Engineer: The target is a type II toxin-antitoxin system RelE family toxin from Streptomyces.

Target sequence: MASTPRFTTTAQSALHALSPDVLQRYWTEIQSIAADPYGKGRPLRGIEDPYDRVLSFGDGWIRYSVRPLEEPEVLITDLDWYTL

Starting nanobody, numbered sequentially: QVQLVESGGGSVQAGGSLRLSCVASGDIYSLHVMGWFRQAPGKEREGVAALALFNDRTYYADSVKGRFTVSLDNAKNTVYLQMNSLKPEDTALYYCAARLGGGSRVLDPEKYKYWGQGTQVTVSA

Modelled complex:
Amino acid sequence: MASTPRFTTTAQSALHALSPDVLQRYWTEIQSIAADPYGKGRPLRGIEDPYDRVLSFGDGWIRYSVRPLEEPEVLITDLDWYTL
Amino acid sequence: QVQLVESGGGSVQAGGSLRLSCVASGDIYSLHVMGWFRQAPGKEREGVAALALFNDRTYYADSVKGRFTVSLDNAKNTVYLQMNSLKPEDTALYYCAARLGGGSRVLDPEKYKYWGQGTQVTVSA
């Protein structure tokens, strides 16, 4: 279990642009990352860093990094939810 | 810095098929979406198809749904646009483009930072 996730300015801005229903879904997914920071998501494709990770769900994704300390630290770095 | 190079354009009769390729190089780890755009003479550039790289979702303009397919070859850093059942209305200069962020509207050309030089597709009746 990780400490409370932190957010970059980019990720905060992206969260604030989401509709309330989509934002609630994002908080659920962020909580799942904090509960299992190494088991959730996958390493970012094309990068040989297992701690730079992405969790995808439907039209959305969350990019985050994990500092592999005794109590892991999660930094949410970016996210987006796509529409046409 | 990202470079995009398109290829595969050409002339074909209506009903035919073409496959466009876009090879990406440079700092590609940060890209969020790769897309295809087109511009016919006297018209504004329009979004055709996009592939969101982090969640592998694909998006299509209504005018091409069911006829065009976008796909990715990760090993070659190459995005393809398979164009089937081509119509004269598909005649345009086709561009590969890529973006970092830019919000939810995935086919908005104003959100794309990197652009190729374009490849011509001509469909005769």
């Amino acid at each position: 279990m990780a400490s409370t996730p932190r957010f970059t300015t980019t990720a905060q801005s992206a969260l604030h642009a989401l509709s309330p229903d989509v934002l609630q879904r994002y908080w659920t997914e962020i909580q799942s990352i904090a509960a299992d920071p190494y088991g959730k998501g996958r390493p970012l494709r094309g990068i040989e860093d297992p701690y730079d990770r992405v969790l995808s769900f439907g039209d959305g994704w969350i990019r985050y990094s994990v500092r592999p300390l005794e109590e892991p630290e999660v930094l949410i770095t970016d996210l987006d939810w796509y529409t046409l | 810095q990202v470079q995009l190079v398109e290829s595969g354009g050409g002339s074909v009769q209506a009903g035919g098929s073409l496959r466009l390729s876009c090879v990406a190089s440079g700092d590609i780890y940060s890209l969020h979406v790769m897309g295809w755009f087109r511009q016919a003479p006297g018209k504004e550039r329009e979004g055709v198809a996009a592939l969101a790289l982090f969640n592998d979702r694909t998006y299509y303009a209504d005018s091409v749904k069911g006829r065009f397919t976008v796909s990715l070859d990760n090993a070659k850093n190459t995005v393809y646009l398979q164009m089937n059942s081509l119509k004269p209305e598909d005649t345009a200069l086709y561009y590969c483009a890529a973006r970092l962020g830019g919000g939810s509207r995935v086919l908005d050309p104003e959100k794309y930072k990197y652009w190729g030089q374009g490849t011509q597709v001509t469909v005769s009746a």

Analyst: All structures and outcomes here are computed predictions, with no assay behind them.

Engineer: What does F54H/G103K do to the binder's affinity?

Analyst: It lowers predicted affinity sharply. In CDR2, F54 packs against target L44, V54, W61 and R63; histidine keeps only W61 and adds a backbone hydrogen bond to R42. In CDR3, K103 gains a backbone bond to target D80, but binder H32 loses its bond to D78. Neither replacement can be blamed alone.

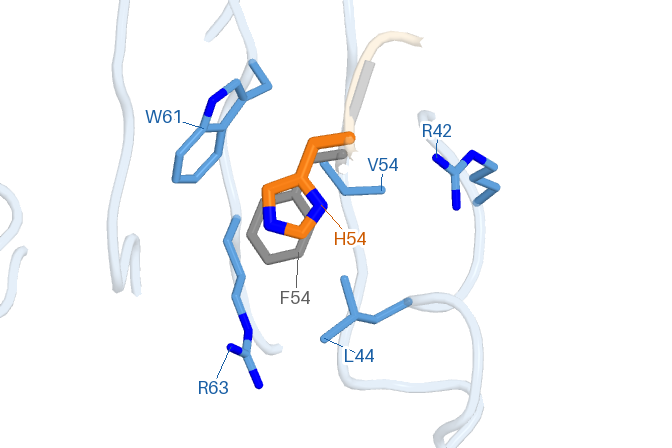
F54H beside target R42, L44, V54, W61 and R63, with the old side chain gray, the new one orange and target residues blue. Here and below, any dashes link polar atoms that lie close in one sampled model; a bond that most other predictions lack is treated as absent in the text.

Engineer: How would you classify R57D/R105Q?

Analyst: Strongly affinity-reducing in the prediction, with no reliable placement of the binder. CDR2's R57 bonds to the target's G58 backbone and forms a salt bridge with D59, while CDR3's R105 only grazes T83. Aspartate may repel target D59, though the pair obscures the cause.

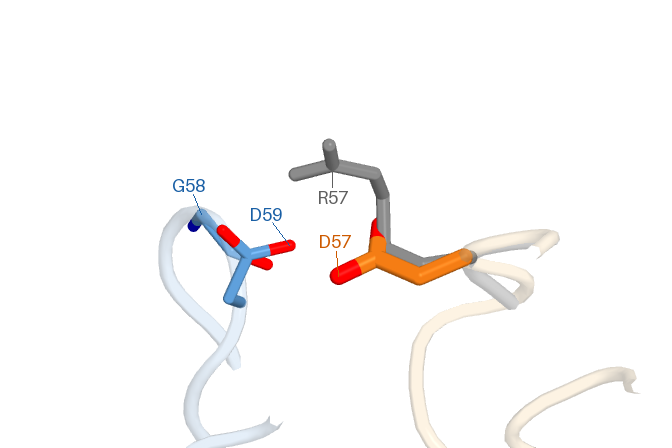
R57D laid onto the earlier pose, near target G58 and D59.

Engineer: What happens if we go with Y29R/F54W?

Analyst: Predicted binding gets much weaker. Position 29 in CDR1 largely lets go of target G46. Tryptophan keeps phenylalanine's packing partners and adds backbone bonds to target R42 and S56, yet binder H32 again loses D78, and binder N55 leaves W61. The larger ring may displace its neighbors, but Y29R could also contribute.

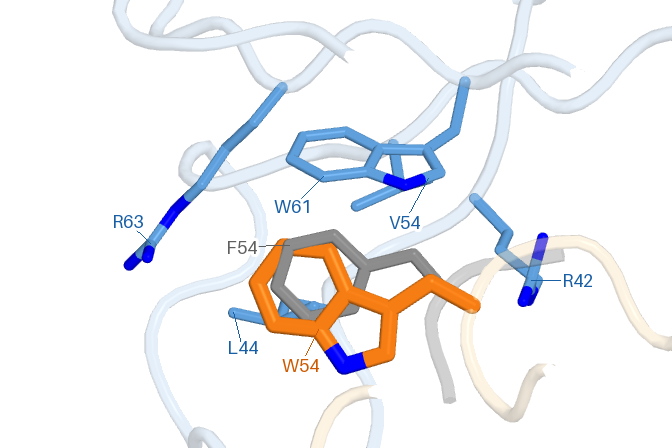
F54W with target R42, L44, V54, W61 and R63.

Engineer: After Y59F, how well does it bind?

Analyst: Less well, the prediction says. This CDR2 tyrosine hydrogen-bonds to target D59 and packs against it and Y82. Phenylalanine rests on Y82 and L84 but lacks the hydroxyl, and losing that bond probably explains the decline.

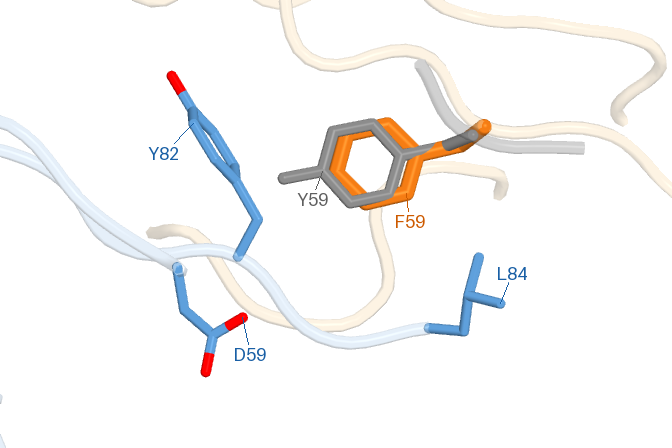
Y59F with target D59, Y82 and L84.

Engineer: Would F54P bind better or worse than the starting design?

Analyst: Better, as modelled, so it becomes the current lead. Proline gives up target L44 and R63, keeps V54 and W61, and makes a backbone bond to R42. Framework N74 now reaches target R45. The histidine and tryptophan variants also bond to R42, so I suspect the benefit comes from a compact ring that stiffens CDR2.

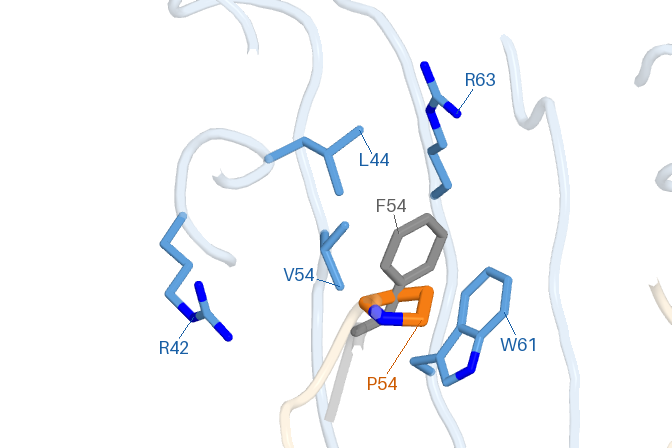
F54P with target R42, L44, V54, W61 and R63.

Engineer: Suppose we introduce L53D/N55E into that lead.

Analyst: Binding is expected to weaken greatly, and no dependable complex emerges. In the lead's CDR2, L53 makes a backbone bond to target R45, and N55 lies against W61. Two more acids beside binder D56 may strain the loop or sit poorly against that aromatic surface.

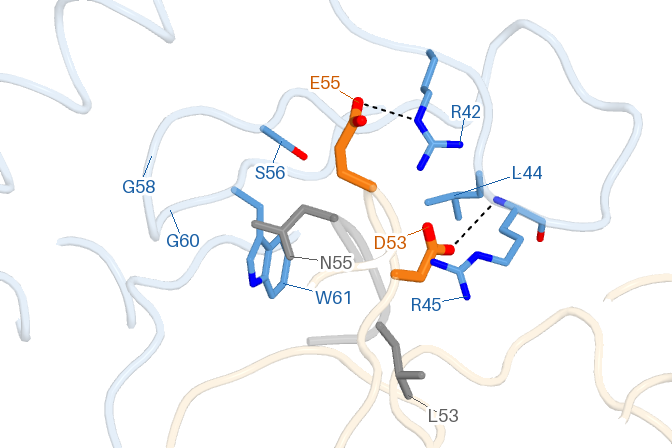
L53D/N55E with target R42, L44, R45, S56, G58, G60 and W61.

Engineer: What does V106Y do to affinity?

Analyst: It cuts predicted affinity steeply, leaving the binding mode uncertain. CDR3's V106 nestles against target Y82 and pairs its backbone with T83. Tyrosine may be too bulky to allow such a close approach.

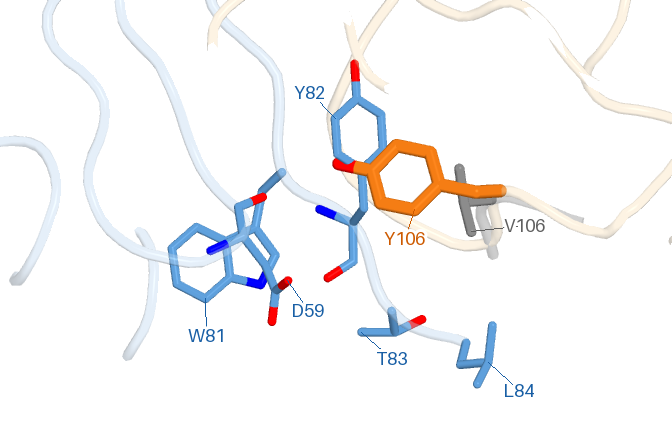
V106Y laid onto the earlier pose, near target D59, W81, Y82, T83 and L84.

Engineer: Is Y59D enhancing, reducing or neutral?

Analyst: Strongly reducing, with no trustworthy predicted arrangement. Aspartate removes both the ring lying against target Y82 and L84 and the hydroxyl bonded to target D59, and brings like charges together. That plausibly explains why it fares worse than phenylalanine.

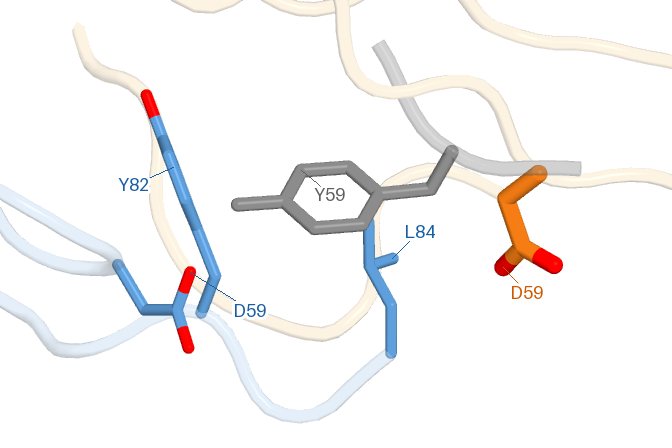
Y59D with target D59, Y82 and L84.

Engineer: What happens with D56E/S104G?

Analyst: Predicted binding improves, and both replacements join the current lead. In CDR2, D56 forms salt bridges with target R42 and R45; glutamate keeps only R45. In CDR3, glycine preserves serine's backbone pairing with target W81 and T83. Binder N74 gains G46, while L53 loses R45 and P54 loses V54. These contacts don't explain the gain or tell us which replacement provides it.

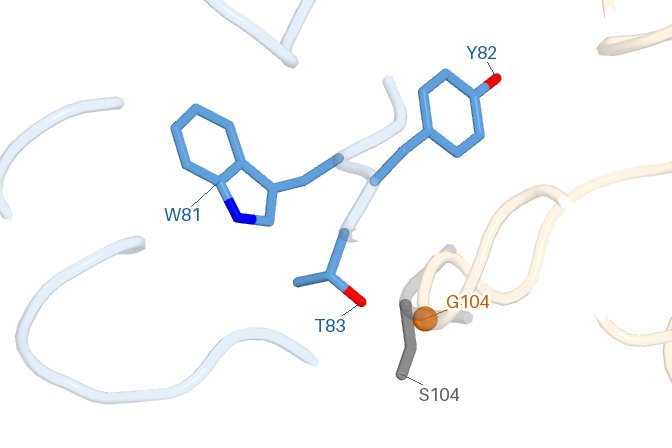
S104G with target W81, Y82 and T83.

Engineer: How well does it bind after R57K?

Analyst: About as well as before, by prediction, so arginine stays. Lysine retains the bond to the target's G58 backbone and the salt bridge with D59, as suits another long, positive side chain.

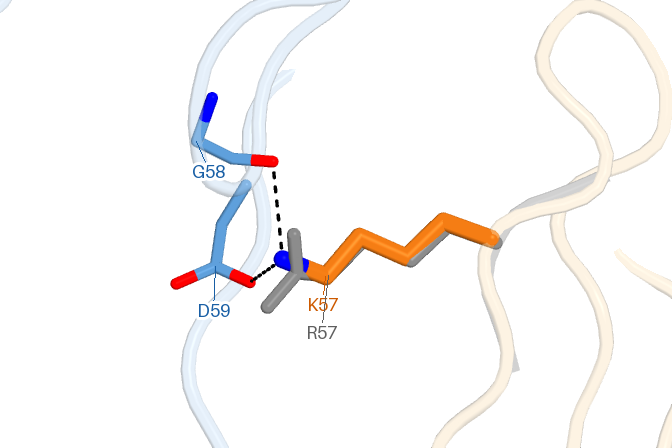
R57K with target G58 and D59.

Engineer: Is G101P better or worse than the current lead?

Analyst: Worse, as computed. Either residue at this CDR3 position only brushes target D80, and binder G102 even gains a backbone bond there. The contacts offer no explanation; proline may restrict a turn that needs glycine's freedom.

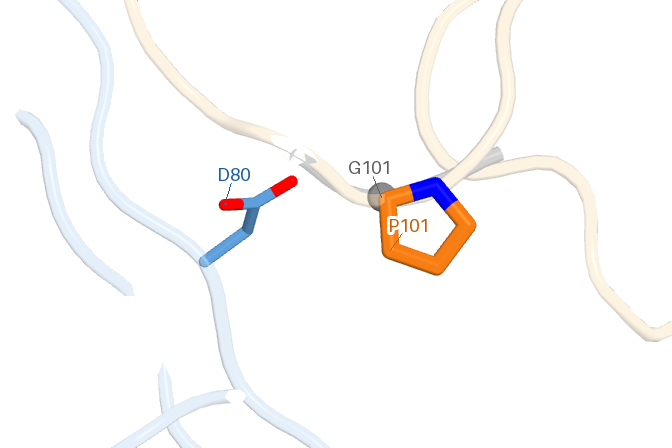
G101P near target D80.

Engineer: Suppose we try N55Y.

Analyst: Predicted binding falls a long way. Asparagine packs against target S56 and W61 and hydrogen-bonds to S56. Tyrosine keeps the packing but loses the bond, and its large ring probably fits this spot poorly.

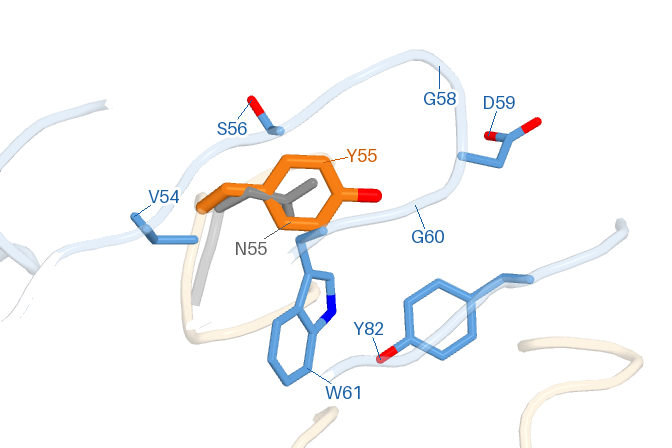
N55Y with target V54, S56, G58, D59, G60, W61 and Y82.

Engineer: What does H32K do to affinity?

Analyst: It lowers predicted affinity. This CDR1 histidine lies against target W61 and D80 and hydrogen-bonds to both D78 and D80. Lysine keeps W61 and forms a salt bridge with D78, but loses D80. A ring bridging both acids seems to suit the site better than a flexible positive chain.

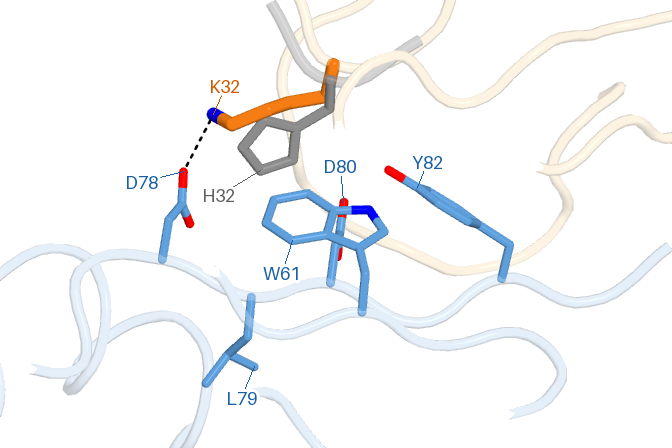
H32K with target W61, D78, L79, D80 and Y82.

Engineer: How would you classify G101D?

Analyst: Affinity-reducing in the model. Aspartate still hardly meets target D80, while binder P54 loses its bond to R42 and N74 leaves R45. Repulsion from D80 is possible, but with proline also unfavorable, a need for glycine's flexibility would explain both.

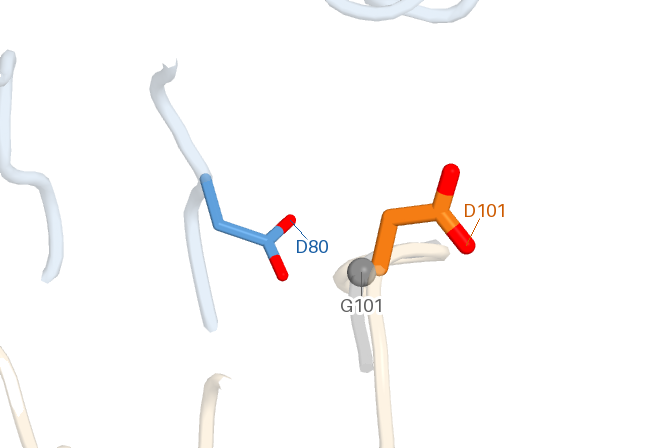
G101D near target D80.

Engineer: What happens if we go with N55S?

Analyst: Predicted binding is roughly unchanged, so asparagine stays. Serine keeps target W61 and trades the S56 bond for a backbone bond to R42. Binder Y29 gains contacts as G104 loses its pairing with W81. The S56 bond thus looks replaceable, suggesting that tyrosine's problem is bulk.

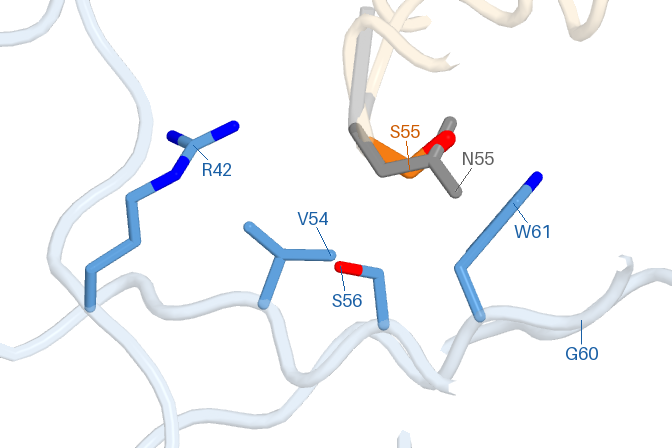
N55S with target R42, V54, S56, G60 and W61.

Engineer: And after R57T, how well does it bind?

Analyst: About equally well in the prediction, and the current lead stands. Threonine gives up target G58 and D59 and merely skims S56. The salt bridge therefore appears dispensable, so the large drop with R57D/R105Q more likely reflects repulsion or the change at 105.

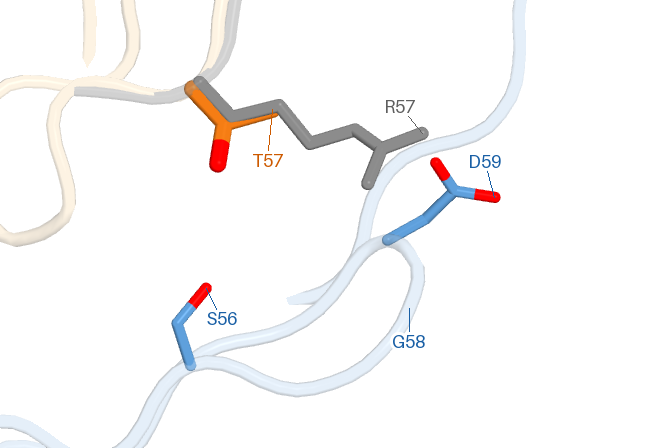
R57T with target S56, G58 and D59.

Engineer: Would R99D bind better or worse than the current lead?

Analyst: Worse, by prediction. In the lead, this CDR3 arginine has only marginal contact with target D80 and Y82; aspartate has no consistent partner. Binder R105 also loses its backbone bond to T83. Reversing the charge near target D80 may unsettle the loop.

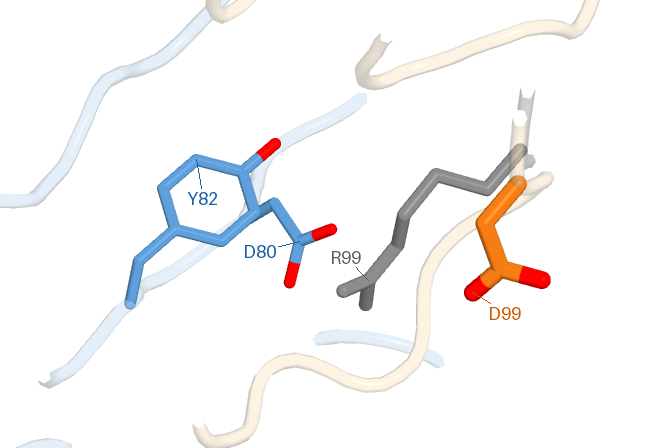
R99D near target D80 and Y82.

Engineer: Which design is best overall?

Analyst: The one carrying F54P/D56E/S104G. It is predicted to bind far better than the start, with a confidently modelled interface.

Final sequence: QVQLVESGGGSVQAGGSLRLSCVASGDIYSLHVMGWFRQAPGKEREGVAALALPNERTYYADSVKGRFTVSLDNAKNTVYLQMNSLKPEDTALYYCAARLGGGGRVLDPEKYKYWGQGTQVTVSA

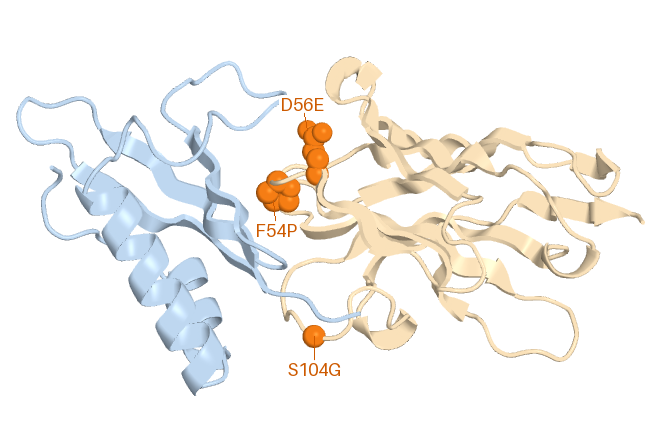
The final complex, with the target pale blue, the binder pale orange and side chains differing from the start as orange spheres.

Engineer: What does this target want from a binder?

Analyst: The predictions favor close fits around target W61 and Y82. Around W61, that means binder histidine at 32, bridging D78 and D80, proline at 54, and a small polar residue, asparagine or serine, at 55. An acid at 56 pairs with target R45.

Around Y82, they favor tyrosine at 59, with its hydroxyl reaching target D59, and compact valine at 106. The CDR3 backbone at 104 and 106 pairs with target W81 and T83, while L107 covers L84. Glycine is preferred at 101 and present at 104, and position 57 accepts arginine, lysine or threonine.

They disfavor bulky rings at 55 and 106, lysine at 32, phenylalanine at 59, proline at 101, and aspartate at 59, 99 or 101. New acids at 53, 55 and 57, and histidine or tryptophan at 54, are also suspect, though they appear only in paired replacements.